# Side-chain swaps in an antibody Fv against THEM4

An arginine on a loop of the acyl-coenzyme A thioesterase THEM4 stood out in the target site, meeting a cluster of aspartates on the antibody's light chain. All structures and binding effects here are model predictions, and experiments might show otherwise.

Target: METADRDKYGFCFACGKKNPIGLKLDFRFEDEKARAEFTPGPYHESWNGVFHGGLLAVCLDEAFGYVLYFQGLKGMTARMEMRIRKTVRTGQKILLTGEVRKRTRKIVETYARAEFEDGTLAAEATAAMYLADRDSPKSSD

Starting Fv: VH: QVQLVQSGAEVKKPGASVKVSCKASGYTLTDYNMSWVRQAPGQGLEWMGVIFKHGLTRYAQKLQGRVTMTTDTSTSTAYMELRSLRSDDTAVYYCARQQYDAMAVWGQGTTVTVSS VL: DIQMTQSPSSLSASVGDRVTITCRASEDVYDLLSWYQQKPGKAPKLLIYASDDLYTGVPSRFSGSGSGTDFTLTISSLQPEDFATYYCQQSQKRSTFGQGTKLEIK

Numbering is sequential along each chain. Binder residues are marked VH or VL, and unmarked residues are the target's.

At the start, VL bound that arginine, Arg105, and its neighbours from Lys102 onward. CDR-H2 covered Phe29 and Tyr69 to Gly72, while CDR-H3 reached the tail around Asp135. Each trial was made on, and compared with, the working design, the best up to that point.

## Trial 1: VH H54G

VH H54G was predicted to bind far more weakly and was dropped. In CDR-H2, VH His54 had stacked against Tyr69 and hydrogen-bonded to it. Glycine can do neither and makes loops more flexible, which may explain why the variant had no reliable binding mode.

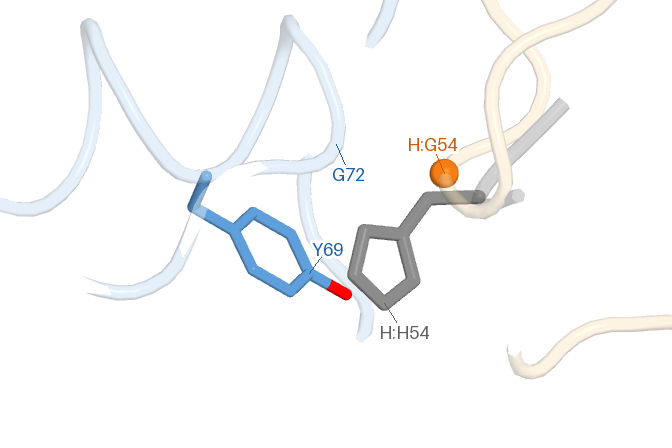
VH H54G near Tyr69 and Gly72, with the old side chain gray, the new one orange and target residues blue. Throughout, dashed lines are the polar contacts of just the one model drawn; the description keeps to bonds found in a majority of the models.

## Trial 2: VL L32W

With VL L32W, predicted binding was much weaker, so leucine stayed. This CDR-L1 residue had fitted against Arg103 and Thr104. The variant could not be placed with confidence, and the indole was probably too large for that space.

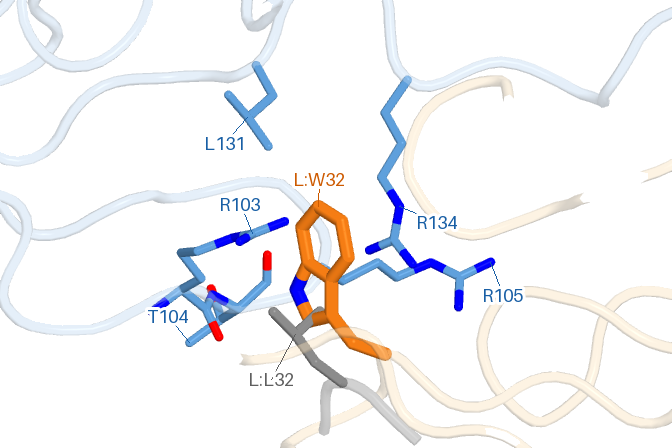
VL L32W beside Arg103, Thr104 and Arg105.

## Trial 3: VH N33Q/VL Q92F

VH N33Q/VL Q92F was discarded, being predicted to bind far more weakly. VH Asn33 in CDR-H1 had hydrogen-bonded to the Gln71 backbone, and VL Gln92 in CDR-L3 to that of Arg103. Glutamine moves the first amide outward, and phenylalanine removes the second. Either could account for the lack of a dependable complex.

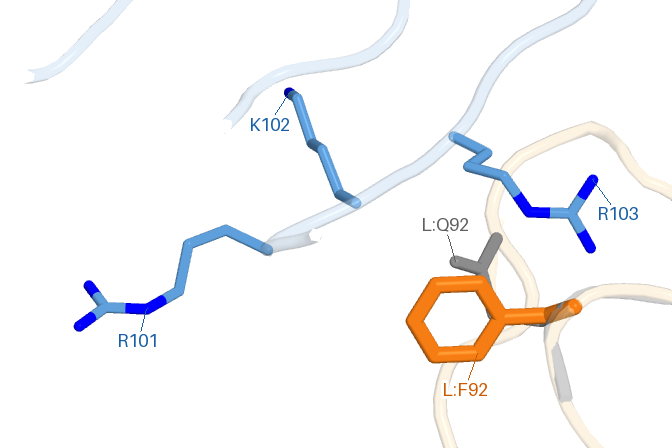
VL Q92F, laid onto the earlier pose, with Arg101, Lys102 and Arg103.

## Trial 4: VL D53V/K93H

VL D53V/K93H was also predicted to bind much more weakly and was set aside. VL Asp53 in CDR-L2 had formed salt bridges with Arg105 and Lys138, whereas VL Lys93 in CDR-L3 had no lasting contact. No credible pose emerged. Losing the acid seemed the likelier cause, though neither swap was tested alone.

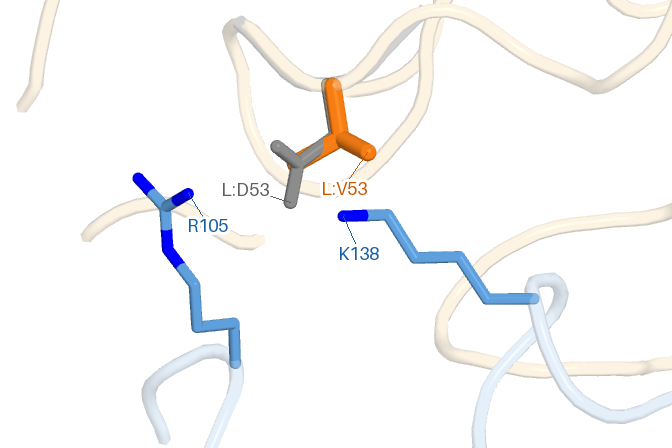
VL D53V, laid onto the earlier pose, with Arg105 and Lys138.

## Trial 5: VH L29I

VH L29I left predicted binding essentially unchanged and was not kept. Neither isomer at this CDR-H1 position made steady contact with the target.

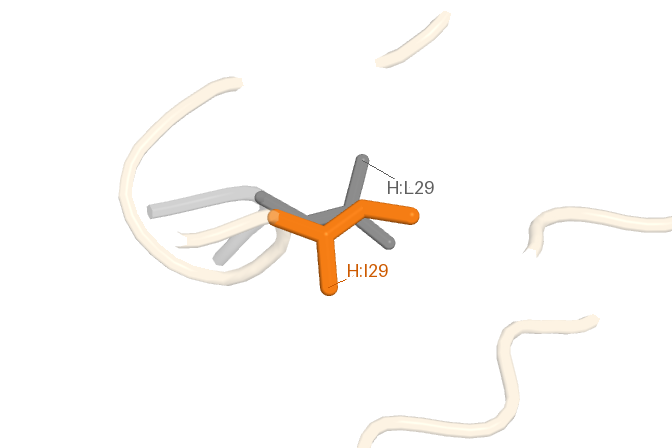
VH L29I, with no target residue near enough to draw.

## Trial 6: VH L56A

VH L56A was predicted to bind more tightly and became the working design. The CDR-H2 leucine had rested on Glu2, Phe29 and Phe70. Alanine still touched both rings, and VH Phe52 now reached Phe70, suggesting that a smaller side chain let the loop settle closer. The gain came even though VH Tyr100 lost its contact with Leu131 and its hydrogen bond to the Thr104 backbone.

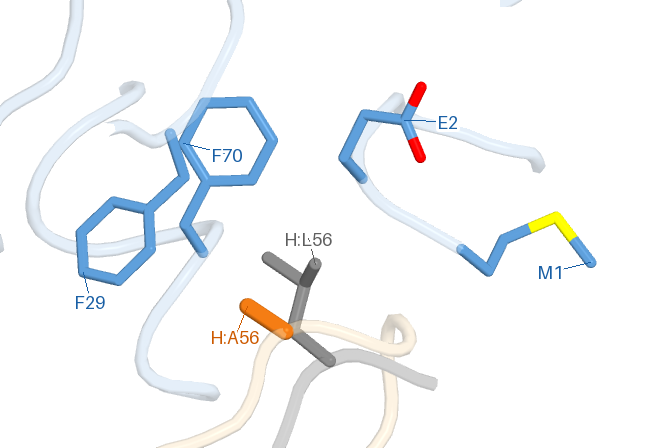
VH L56A with Glu2, Phe29 and Phe70.

## Trial 7: VH T28V/VL D52L

Predicted binding was about the same with VH T28V/VL D52L, which was not adopted. VH position 28 in CDR-H1 stayed clear of the target. Leucine in CDR-L2 removed the salt bridge from VL Asp52 to Arg105, the pose shifted, and VL Asp31 lost its own bridge to that arginine. Apparently Arg105 did not need every acid around it.

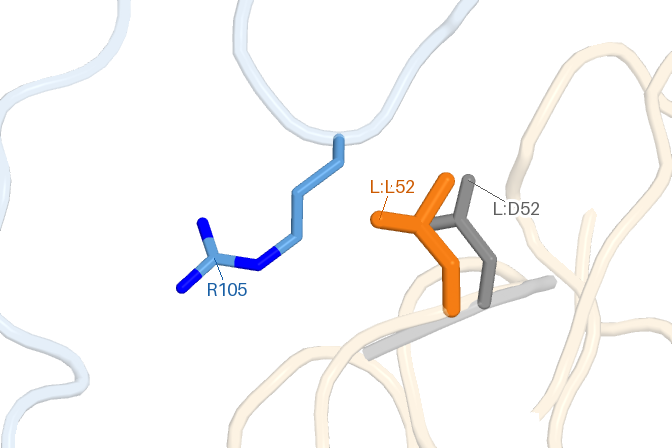
VL D52L beside Arg105.

## Trial 8: VH N33D

VH N33D was predicted to bind more weakly and was rejected. By this stage VH Asn33 only grazed Gln71 and Gly72, as did the aspartate. The pose moved, adding contacts with the tail from Pro137 to Ser140. These contacts did not explain the loss, though an acid lacking a positive partner may have been costly.

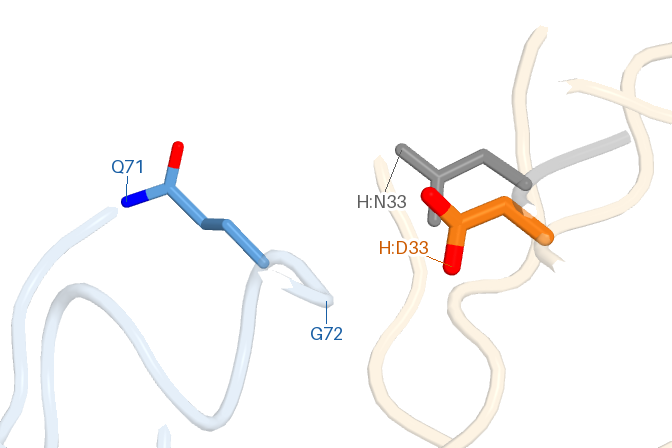
VH N33D with Gln71 and Gly72.

## Trial 9: VH Y32F/VL D53E

The variant carrying VH Y32F/VL D53E was predicted to bind more tightly and replaced the working design. VH Tyr32 in CDR-H1 had only brushed Asp135, and phenylalanine made no persistent contact. VL Glu53 preserved the salt bridge to Arg105 in a shifted pose. Its longer reach may have helped, but the contacts neither explained the gain nor assigned it to one swap.

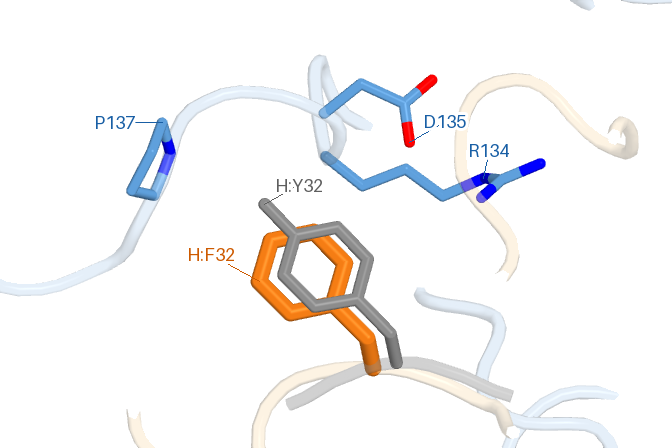
VH Y32F near Arg134, Asp135 and Pro137.

## Trial 10: VL Y30I/L32I

VL Y30I/L32I was predicted to bind far more weakly and went no further. In CDR-L1, VL Tyr30 had covered Lys102 and Thr104, and VL Leu32 had lain along Arg103 to Arg105. The variant found no trustworthy pose. Isoleucine lacks tyrosine's flat face and branches closer to the backbone than leucine, so either swap could have spoiled the fit.

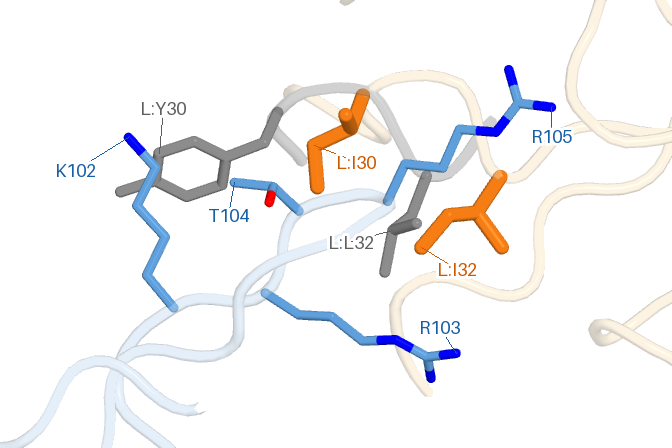
VL Y30I/L32I against Lys102, Arg103, Thr104 and Arg105.

## Trial 11: VH H54G/A56L

Much weaker binding was predicted for VH H54G/A56L, and it was dropped. Glycine gave up the packing and hydrogen bond with Tyr69, while VH Arg58 stopped packing on Glu32. The restored leucine touched Phe70 as well as Glu2 and Phe29. Trials 1 and 6 had each favored the residue replaced here, so both swaps probably contributed.

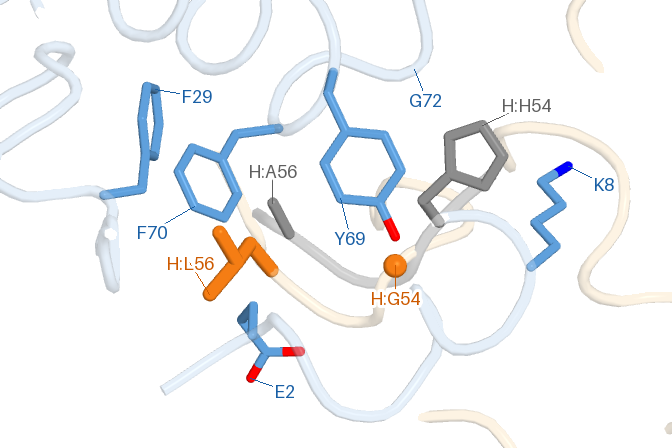
VH H54G/A56L with Glu2, Phe29, Tyr69 and Phe70.

## Trial 12: VH G55N/Y100W

VH G55N/Y100W was predicted to bind more weakly and was not retained. VH Gly55 in CDR-H2 had skimmed Glu2, which asparagine did not hold. In CDR-H3, tryptophan kept a backbone hydrogen bond with Asp135 and spread onto Arg105, Ser136 and Pro137. However, VH Gln99 left Asp135, VH Asp101 lost Arg134, and VL Leu32 came off Arg105. The broader ring contact did not yield a net gain for the pair.

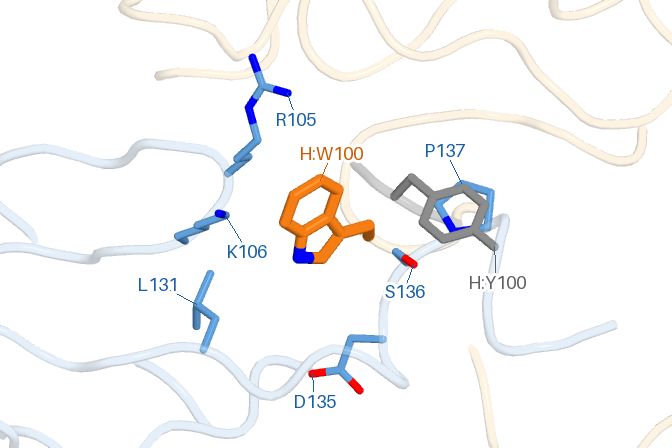
VH Y100W with Arg105, Asp135, Ser136 and Pro137, the old binder laid onto the new pose.

## Trial 13: VH R58H/VL Q92Y

For VH R58H/VL Q92Y, predicted binding was far weaker, and the working design stood. Histidine in CDR-H2 replaced the salt bridge to Glu32 with a hydrogen bond and lost the bond to Gln71. VL Tyr92 hydrogen-bonded to the backbone of Arg101 instead of Arg103. The pose shifted, and VH Tyr100 lost its backbone bond to Asp135. New salt bridges from VH Lys53 to Asp135 and VH Arg97 to Asp141 evidently did not compensate.

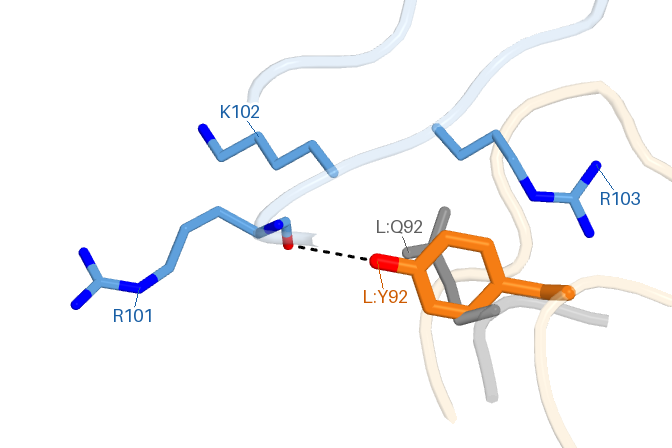
VL Q92Y with Arg101, Lys102 and Arg103.

## Trial 14: VH Y100T/VL Y30F

VH Y100T/VL Y30F was predicted to bind more weakly and was left behind. VL Phe30 kept the contacts with Lys102 and Thr104. Threonine hydrogen-bonded to the Asp135 backbone but no longer packed against that residue. Neighbouring contacts loosened as in trial 12, while the same new salt bridges as in trial 13 appeared. Threonine may have been too short, although its effect was not isolated.

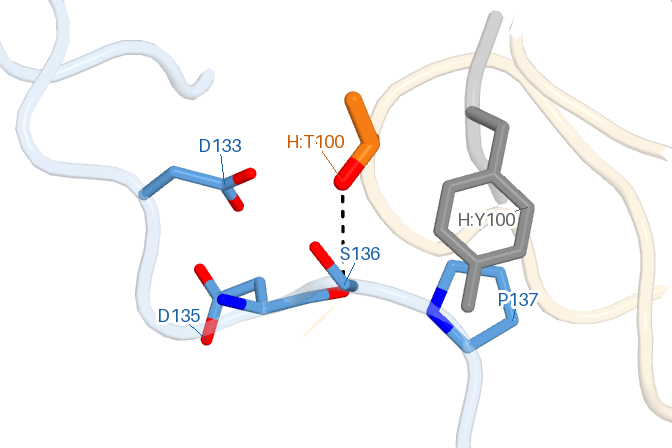
VH Y100T with Asp133, Asp135, Ser136 and Pro137.

## Trial 15: VH D101L

Weaker binding was predicted for VH D101L, so aspartate remained. This CDR-H3 acid had paired with Arg103 and Arg134, whereas leucine only grazed Leu73. The pose shifted, bringing VH Arg58 near the like-charged Arg103. The acid had probably been offsetting positive charge at this spot.

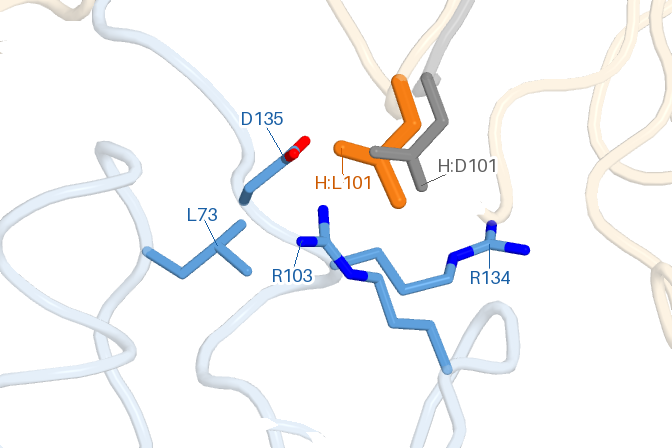
VH D101L with Leu73, Arg103 and Arg134.

## Trial 16: VH A56Y/VL Q92W

VH A56Y/VL Q92W was predicted to bind far more weakly and was discarded. VH Ala56 had sat against Glu2 and Phe29, and VL Gln92 had packed on Arg103 and bonded to its backbone. No convincing complex formed. Crowding was plausible at either site, since alanine had already outperformed leucine at the first, and every variant with a ring at the second had fared poorly.

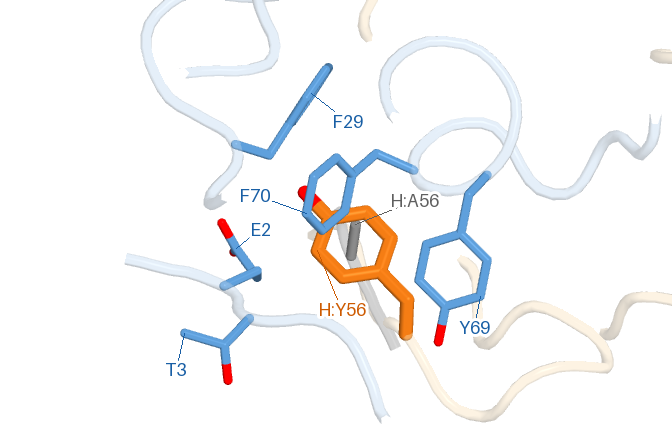
VH A56Y with Glu2, Phe29, Tyr69 and Phe70.

## Trial 17: VH F52W/Y100R

VH F52W/Y100R was predicted to bind more tightly and became the working design. In CDR-H2, tryptophan kept the packing on Phe70 and Gln71, reached Phe29, and hydrogen-bonded to the Gln71 backbone. Arginine retained a backbone bond with Asp135, packed on it and Leu131, and bonded to the backbones of Arg105 and Ala132. Its long arm and hydrogen-bond donors seemed well suited to these carbonyls, but neither swap was tested alone.

As the pose shifted, VH Gln99, VL Tyr49 and VL Tyr55 closed on Pro137. The neighbouring contacts lost in trials 12 and 14 were lost here too, so those losses alone were unlikely to explain the earlier results.

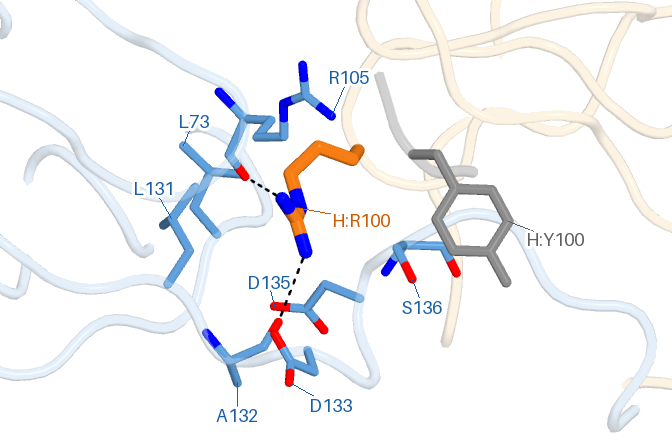
VH Y100R with Arg105, Leu131, Ala132 and Asp135, the old binder laid onto the new pose.

## The final design

The best design overall carried VH Y32F/F52W/L56A/Y100R and VL D53E. It was predicted to bind far more tightly than the starting Fv, with a confidently modelled interface.

Final Fv: VH: QVQLVQSGAEVKKPGASVKVSCKASGYTLTDFNMSWVRQAPGQGLEWMGVIWKHGATRYAQKLQGRVTMTTDTSTSTAYMELRSLRSDDTAVYYCARQQRDAMAVWGQGTTVTVSS VL: DIQMTQSPSSLSASVGDRVTITCRASEDVYDLLSWYQQKPGKAPKLLIYASDELYTGVPSRFSGSGSGTDFTLTISSLQPEDFATYYCQQSQKRSTFGQGTKLEIK

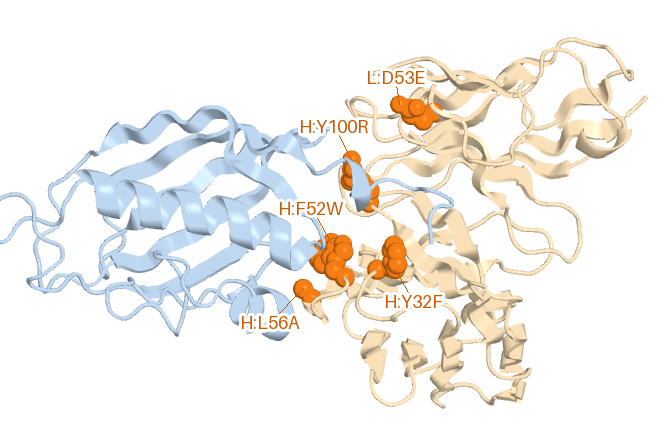
The final complex, with the target pale blue, the binder pale orange and the changed side chains as orange spheres.

## What the predictions favored

On the surface formed by Phe29 and Tyr69 to Gln71, the predictions favored histidine at VH 54 and a small residue at VH 56. The best design added tryptophan at VH 52 and kept VH Arg58 paired with Glu32. Near the tail, it used arginine at VH 100 to engage backbone carbonyls, with VL tyrosines against Pro137.

Along the basic stretch from Lys102 to Arg105, the preferred designs had an acid at VH 101 for Arg103 and one at VL 53 for Arg105, while VL Asp52 appeared dispensable. They also kept a ring at VL 30, leucine at VL 32, and glutamine at VL 92 bonded to the Arg103 backbone.

Single swaps argued against glycine at VH 54, aspartate at VH 33, leucine at VH 101 and tryptophan at VL 32. Paired swaps, less conclusively, disfavored rings at VH 56 and VL 92, valine at VL 53, and tryptophan or threonine at VH 100.